# Nanobody mutations against the copper chaperone PCu(A)C

The target is the copper chaperone PCu(A)C from Alphaproteobacteria.

Target sequence: MKSVLRVLPLSLAMFSLTACEPAKAPPAAMLPVAQIDGIDISEPRLRLPPGGRDVTAAYLTLTNNQDVPRKLVGAESPDAARIELHAHLTGADGVKQMRQVNEVVIPAKGTAVLAPGGLHLMVFGIKPDVKPGDQIKITLTFDNARRVSFPTPVVENPSQSVEGDKAHGGHQH

Starting nanobody, numbered sequentially along the chain: QVQLQESGGGLVQPGGSLRLSCAASGSIGSFNSMGWYRQPPGKQREWVATISSSGRAFYADSVKGRFAISRDNAKNTVYLQMNDLKPEDTAVYYCNAAAGLRRSWGQGTQVTVSS

Predicted complex (target, then binder):
């Protein structure tokens, strides 16, 4: 007598073809460039210094995947004399002013966004040979003295979203 | 869409050397830089080295002086010469190509440093 082979979920395993094609893989632009202690660093960019000046700004996003708040307390680059943490703060007269701050808080399960018009890295003494298409190395220091380094592209418009021939759904969708 | 293919990984003794290669193909376009990241066992991915379109090379502190990145633009290939390898260099090494904020990744090549 023939044993009955059950039609098992082998066809379901074959339909894992949708799983072997991670069409929803993170776009390359959205992947963090660095990670440390559950903090993701993403979209670092340095604004091209305006008018041949040696002072400019850098921006990035810090995402804290932990249940404990963390603090960014410092930044540096071998391509700059000094980097400071800055914010636009409203003074007693109601006027927003750019001021140095000692830390940037990254909330538990939250995000700190350094962007034009807000929190940012103020970069002093940037080397004069830095051009569009170049990168600089930035190192961040956190409140537990841990440090992380990553390449930071130099861009003309730091507010502009990344466009690419990749991962952003190919732009042709 | 760009494809990146790493090669040159393997098993090596401490103090040894390896040379990784990453060949780029497809819609290569105007990438600003190419580089290497690595993911050690049980740890998060970390940056290793980058070479910009201007030819400037940058290194993580842990590899500075031991690793050298170079590129051959005619072949669309980036290389990582790894010298004086240490057990803590054991990782999957990923090639990366970037155009501004856009990044593309290879599948990775295993490097194991063990006696």
């Amino acid at each position: 007598m023939k044993s009955v082979l059950r039609v098992l979920p082998l066809s379901l395993a074959m339909f894992s073809l949708t799983a072997c094609e991670p069409a929803k893989a993170p776009p390359a632009a959205m992947l963090p460039v660095a990670q440390i202690d559950g903090i993701d660093i993403s979209e670092p960019r340095l604004r091209l210094p305006p008018g041949g000046r040696d002072v400019t700004a850098a921006y990035l996003t810090l995402t804290n995947n932990q249940d404990v708040p963390r603090k960014l307390v410092g930044a540096e680059s071998p391509d700059a004399a000094r980097i400071e943490l800055h914010a636009h703060l409203t003074g007693a007269d109601g006027v927003k002013q750019m001021r140095q701050v000692n830390e940037v808080v990254i909330p538990a399960k939250g995000t700190a966004v350094l962007a034009p018009g807000g929190l940012h890295l103020m970069v002093f003494g940037i080397k004069p040979d830095v051009k569009p298409g170049d990168q600089i190395k930035i190192t961040l220091t956190f409140d537990n003295a841990r440090r992380v380094s990553f390449p930071t592209p130099v861009v003309e418009n730091p507010s502009q979203s990344v466009e690419g021939d990749k991962a952003h759904g190919g732009h042709q969708h | 869409q760009v494809q990146l293919q790493e090669s040159g990984g393997g098993l090596v003794q401490p103090g040894g050397s390896l040379r990784l290669s990453c060949a780029a193909s497809g819609s290569i376009g105007s990438f600003n830089s190419m580089g290497w990241y690595r993911q050690p066992p049980g740890k998060q991915r970390e940056w290793v080295a980058t070479i910009s379109s201007s030819g400037r090379a940058f290194y993580a502190d842990s590899v500075k002086g031991r690793f050298a990145i170079s590129r051959d633009n005619a072949k669309n290939t980036v290389y990582l010469q790894m010298n004086d390898l240490k057990p803590e260099d054991t990782a999957v090494y990923y090639c990366n190509a970037a155009a501004g904020l856009r990044r593309s990744w290879g599948q990775g090549t295993q490097v194991t440093v063990s006696s």

All structures and effects on binding described here are computed predictions, not laboratory measurements.

## Round 1: R102Y

In CDR3, Arg102 forms a salt bridge with target Asp165 and hydrogen-bonds to the backbone of target Glu163. Can tyrosine take its place?

Prediction: The variant scores below the starting design, which remains the incumbent. Tyr102 finds no lasting contact and the pose shifts, probably because a neutral ring cannot replace the charge pairing.

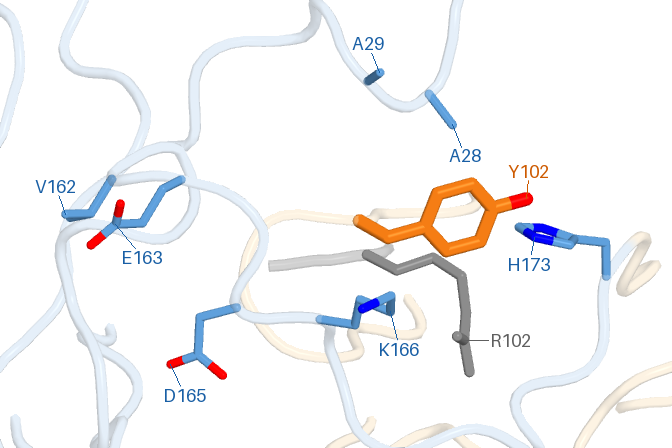
R102Y near target Glu163 and Asp165, with the old side chain gray, the new one orange and target residues blue. Dashes in these pictures mark polar contacts in a single prediction; a bond that most other predictions lack is treated as absent in the text.

## Round 2: S33K

Ser33 in CDR1 rests against target Gln135 and hydrogen-bonds to it. What happens with lysine here?

Prediction: The mutation is predicted to be very harmful and is dropped. No reliable binding pose emerges, perhaps because a long, charged side chain fits poorly so close to the target.

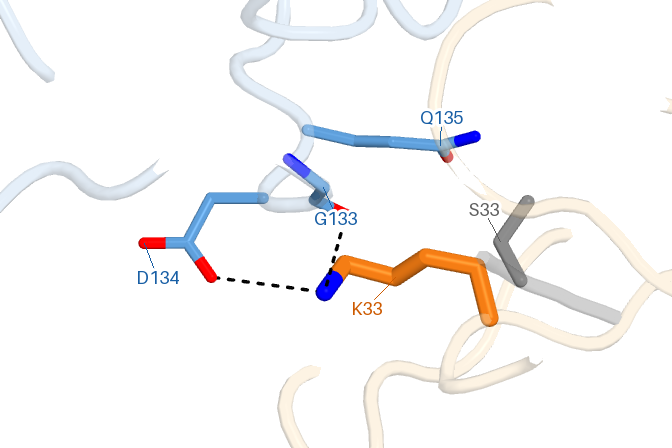
S33K with target Gly133, Asp134 and Gln135.

## Round 3: A99Q and R103S

In CDR3, Ala99 has no consistent target contact, while Arg103 lies against target Ala28. How do glutamine and serine compare?

Prediction: The calculation favors the pair, making this the new incumbent. The pose shifts, and the binder's Ser33 now hydrogen-bonds to the backbone of target Gln135 instead of its side chain. Neither new residue holds a steady contact, so the contacts leave the gain unexplained.

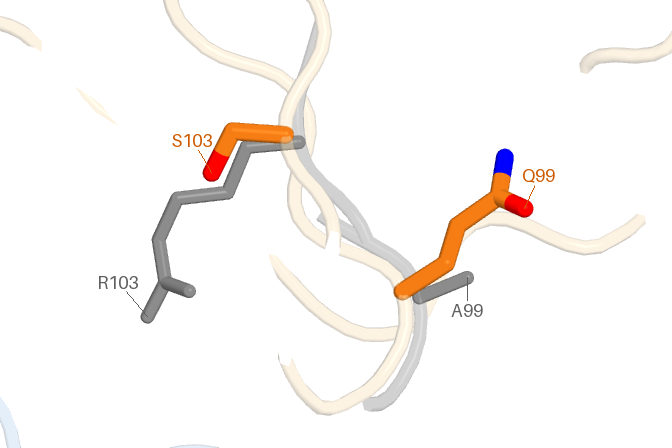
A99Q and R103S, with the old binder laid onto the new pose and no target residue near enough to draw.

## Round 4: T50I, S53G and G100D

In CDR2, Thr50 leans on target Gln135 and Ser53 grazes target Asp134, while Gly100 in CDR3 brushes target Gly133 and Pro153. What does replacing all three do?

Prediction: The variant scores far below the incumbent and is set aside. The model cannot place it with confidence. Lost polarity at 50, added flexibility at 53 or new charge at 100 could each be responsible.

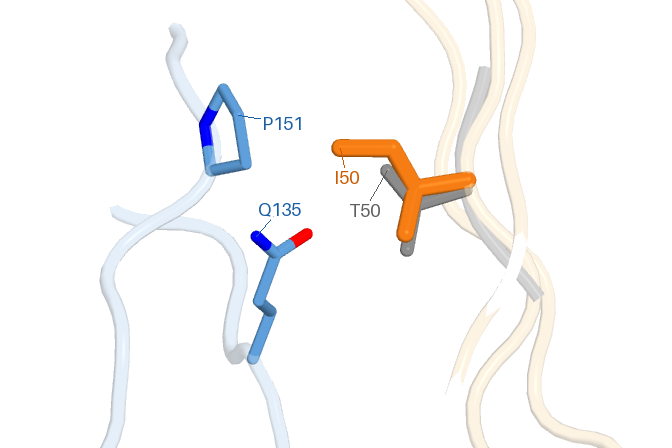
T50I beside target Gln135 and Pro151, with the variant laid onto the earlier design's pose.

## Round 5: F58L

Phe58 in CDR2 covers target Gln135, Ile136, Lys137 and Pro151. How does the smaller leucine fare?

Prediction: This design is expected to be a stronger binder and becomes the incumbent. Leu58 keeps those contacts except Pro151. As the pose shifts, the binder's Ser52 gains a hydrogen bond to target Asp134, Ser33 loses its bond to the target backbone, and Leu101 trades target Val155 for Glu43. A slimmer hydrophobic side chain may let CDR2 settle more comfortably.

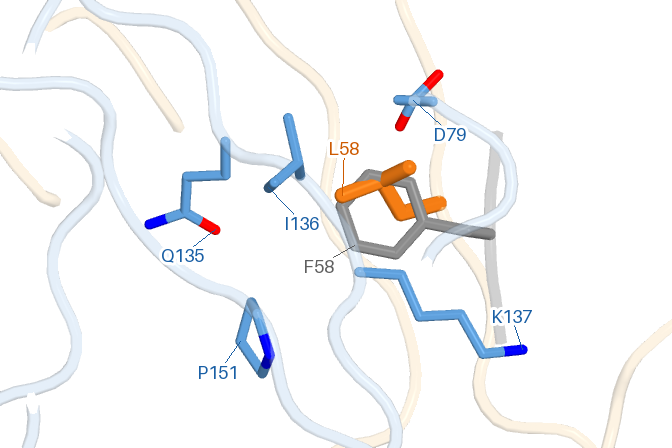
F58L with target Gln135, Ile136, Lys137 and Pro151.

## Round 6: R102K

By now the binder's Arg102 only skims target Glu163. Does lysine make a difference?

Prediction: The swap is predicted to be harmless but brings no clear gain, so arginine stays. Lys102 keeps the same charge and the same faint contact, which likely explains the tie.

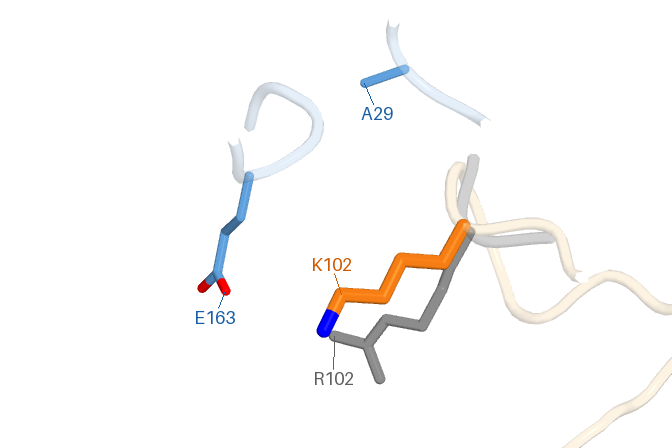
R102K near target Ala29 and Glu163.

## Round 7: S52K and R102F

The binder's Ser52 sits against target Asp134 and hydrogen-bonds to it, while Arg102 lightly touches target Glu163. What about lysine and phenylalanine?

Prediction: The pair is disfavored by the calculation and is not kept. Lys52 bonds to the backbone of target Gln135 instead, and Phe102 has no stable partner. In the shifted pose, the binder's Arg56 loses its bond to that backbone and approaches the like-charged target Lys127. These changes may outweigh new hydrogen bonds from the binder's Asp61 and Gly100.

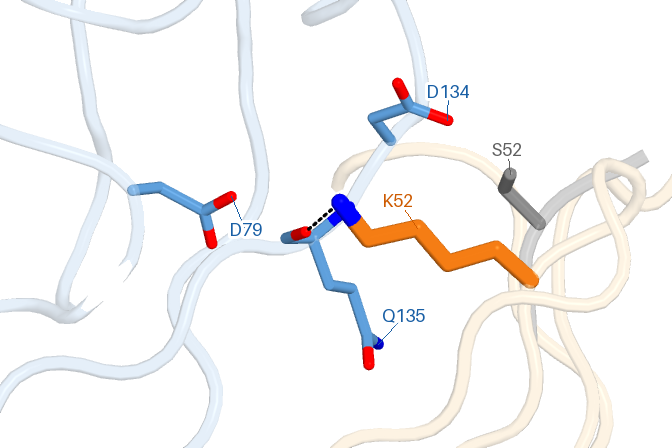
S52K with target Asp79, Asp134 and Gln135.

## Round 8: N32S, S54R and A98L

Asn32 in CDR1 lies on target Gly133. Ser54 in CDR2 just reaches target Asp134, and Ala98 in CDR3 just reaches target Gln135. How does this trio turn out?

Prediction: Together the mutations are predicted to be helpful, and all three enter the incumbent. Ser32 keeps the Gly133 contact. Arg54 forms a salt bridge with target Asp134, lies along Lys131 and hydrogen-bonds to the backbone of Asp129. Leu98 meets target Pro153, while the binder's Thr50 and Leu101 pick up target Pro151 and Val155, respectively. Charge pairing and fuller hydrophobic packing may both contribute, though this round cannot separate them.

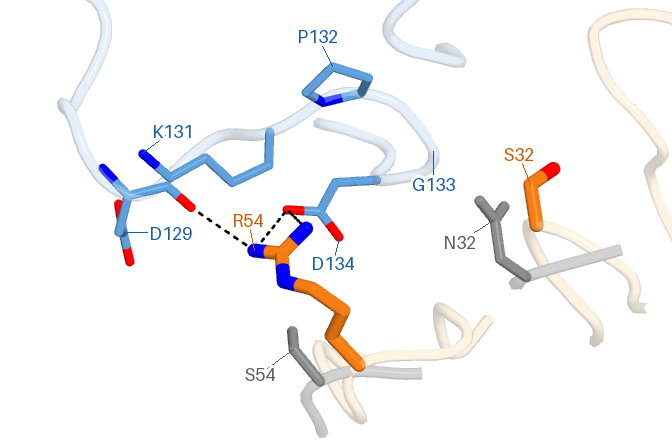
S54R and N32S with target Asp129, Lys131, Gly133 and Asp134.

## Round 9: S53R, R54S and L58N

The binder's Ser53 has no regular partner, Arg54 engages target Asp129, Lys131 and Asp134, and Leu58 covers target Gln135 through Lys137. What if the arginine moves one position and 58 becomes polar?

Prediction: A weaker binder is expected, so the incumbent stands. Neither Arg53 nor Ser54 holds on to the target. Asn58 touches target Lys137 and bonds to the Gln135 backbone, but the binder's Thr50 and Arg56 lose their bonds to Gln135. Although Arg56 gains a salt bridge with target Asp129, this apparently does not compensate.

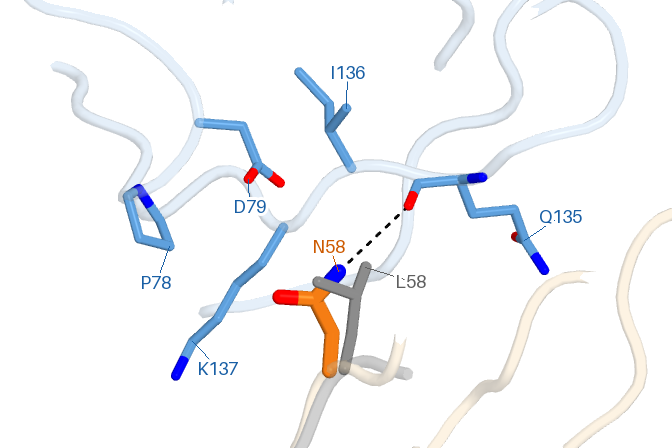
L58N with target Gln135, Ile136 and Lys137.

## Round 10: T50N, S52K and L98M

The binder's Thr50 bonds to target Gln135 and presses on it and Pro151, Ser52 bonds to target Asp134, and Leu98 rests on target Pro153. Can asparagine, lysine and methionine do these jobs?

Prediction: The calculation strongly disfavors this set, and it is discarded. The pose shifts. Asn50 keeps the hydrogen bond but no longer packs against Gln135, and Met98 leaves Pro153. Lys52 forms a salt bridge with Asp134, while the binder's Arg56 loses its packing there. Looser packing may cost more than the new charge pair offers.

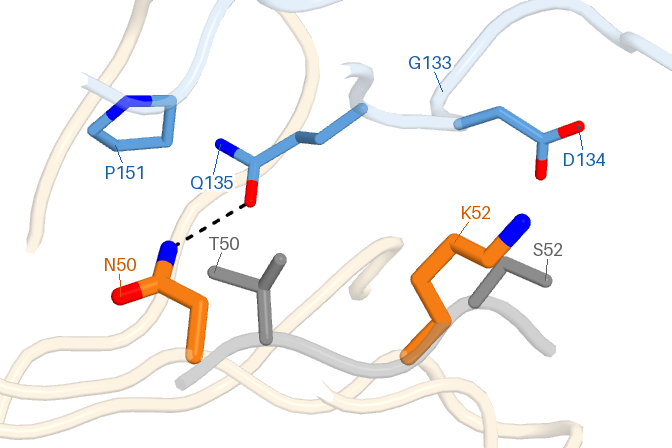
T50N and S52K with target Asp134, Gln135 and Pro151.

## Round 11: S33N

The binder's Ser33 touches target Gln135 and hydrogen-bonds to it. How does asparagine do?

Prediction: It scores about level with the incumbent, and serine is retained. Asn33 still lies against Gln135 but bonds to the backbone of target Gly133, and framework Gln44 gains a bond to target Gln35. A compact, neutral polar residue seems sufficient at 33.

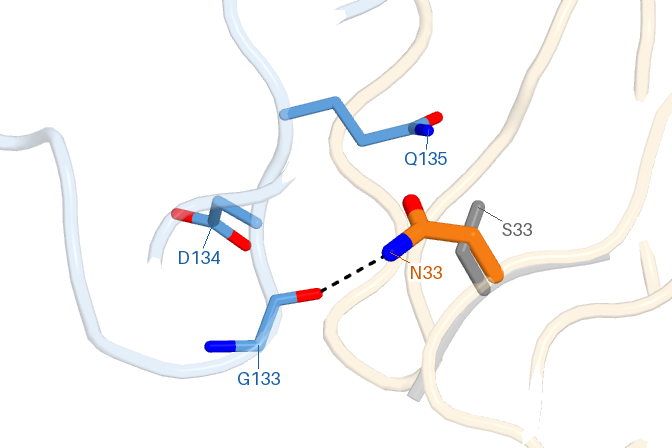
S33N with target Gly133, Asp134 and Gln135.

## Round 12: S32W and G100S

The binder's Ser32 rests on target Gly133, and Gly100 has no persistent contact. What does added bulk do?

Prediction: The pair is predicted to be neutral and is not adopted. Trp32 spreads across target Gly133, Pro153 and Val155, while Ser100 finds no partner. The binder's Thr50 stops packing against target Gln135, which may offset the added surface.

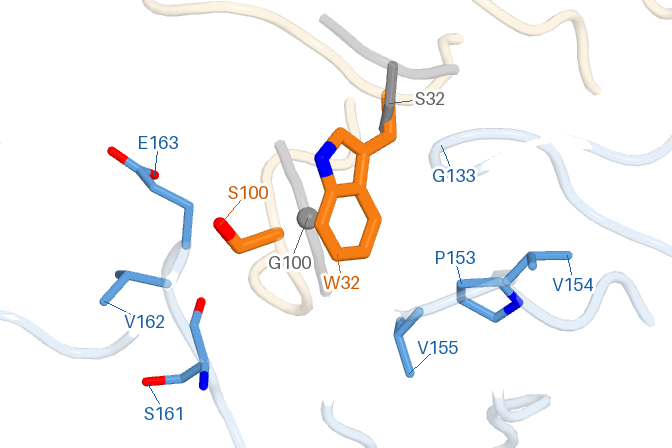
S32W and G100S with target Gly133, Pro153 and Val155.

## Round 13: R54D

The binder's Arg54 pairs with target Asp134, lies along Lys131 and bonds to the Asp129 backbone. What follows from reversing its charge?

Prediction: A much weaker binder is expected, so arginine stays. Asp54 makes a salt bridge with target Lys131 but sits near the negative Asp134. The binder's Ser52 and Thr50 lose their hydrogen bonds to target Asp134 and Gln135, respectively. Repulsion probably unsettles this part of CDR2, and as a lone mutation it shows how much position 54 matters in the model.

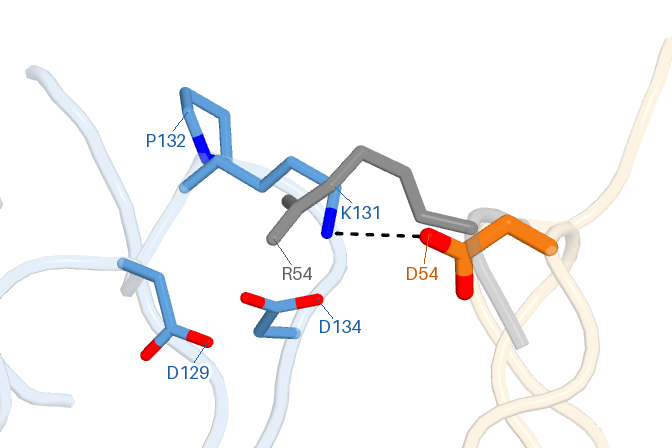
R54D with target Asp129, Lys131 and Asp134.

## Round 14: S32G, S52D and L101V

The binder's Ser32 contacts target Gly133, Ser52 bonds to target Asp134, and Leu101 covers target Pro153 and Val155. How do glycine, aspartate and valine perform?

Prediction: The combination is predicted to be very harmful and goes no further. Gly32 loses contact, Val101 moves to target Arg45 and Val162, and Asp52 faces the like-charged Asp134. The binder's Arg56 also loses its salt bridge with target Asp79. Repulsion is a plausible cause, but the lost packing may share the blame.

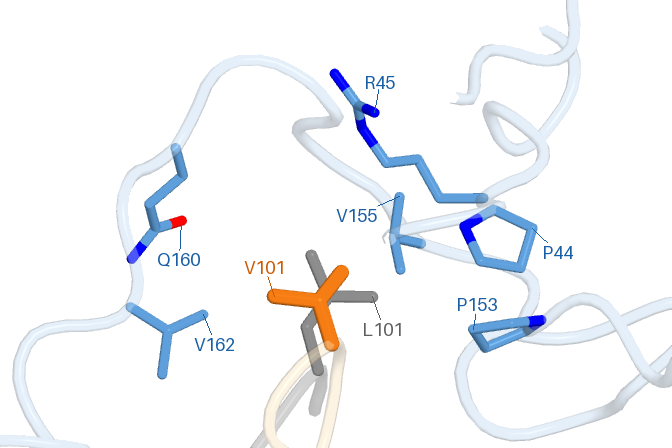
L101V with target Arg45, Pro153, Val155 and Val162.

## Round 15: S33D and Y59F

The binder's Ser33 bonds to target Gln135, and Tyr59 in CDR2 bonds through its backbone to target Lys137. What is the effect of aspartate and phenylalanine?

Prediction: The variant scores far below the incumbent, which is kept. Both new residues preserve those bonds, yet the binder's Thr50 loses its hold on target Gln135 and Pro151. A negative charge at 33, near the target's Asp134, could be the disturbance, though Y59F cannot be ruled out.

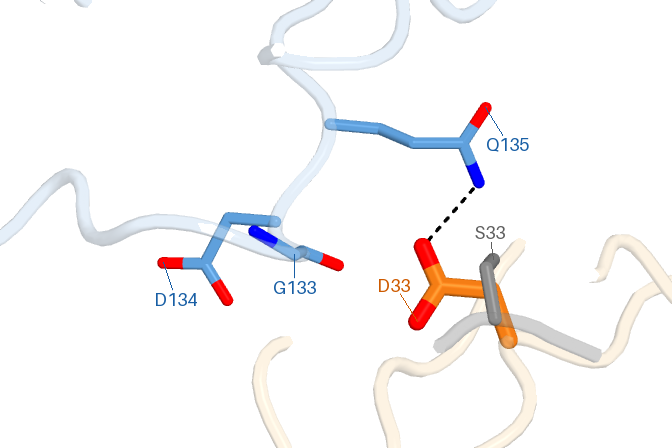
S33D with target Gly133, Asp134 and Gln135.

## The final design

The best design is the one from round 8, carrying N32S, S54R, F58L, A98L, A99Q and R103S. It scores far above the start, and its interface is predicted with confidence.

Final sequence: QVQLQESGGGLVQPGGSLRLSCAASGSIGSFSSMGWYRQPPGKQREWVATISSRGRALYADSVKGRFAISRDNAKNTVYLQMNDLKPEDTAVYYCNALQGLRSSWGQGTQVTVSS

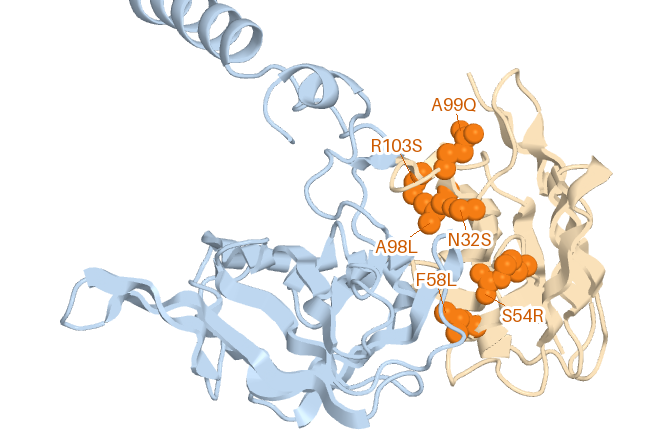
The final complex, with the target pale blue, the binder pale orange and side chains that differ from the start as orange spheres.

## What does this target want from a binder?

The predictions favor an interface centered on the target's Gly133 to Lys137 strand. On the binder, they favor arginine at 54 facing target Asp134, with small, neutral hydrogen-bonding residues nearby: Ser52, Thr50, and serine or asparagine at 33. Leucine is preferred to phenylalanine at 58, and Leu98 and Leu101 cover the hydrophobic patch at target Pro153 and Val155.

Other modelled supports were never varied. The binder's Arg56 and Asp61 pair with target Asp79 and Lys137, while its framework Tyr37, Trp47 and Trp105 rest on target Val33, Pro151 and Ala28, respectively. Binder position 32 appears tolerant of size, and 102 accepts lysine as well as arginine.

The calculations argue most clearly against aspartate at 54 and lysine at 33, and also against tyrosine at 102 in the starting design. Aspartate at 33 and either charge at 52 are suspect, though they were tried only alongside other mutations. A new salt bridge is not enough in these predictions when the surrounding hydrogen bonds or packing give way.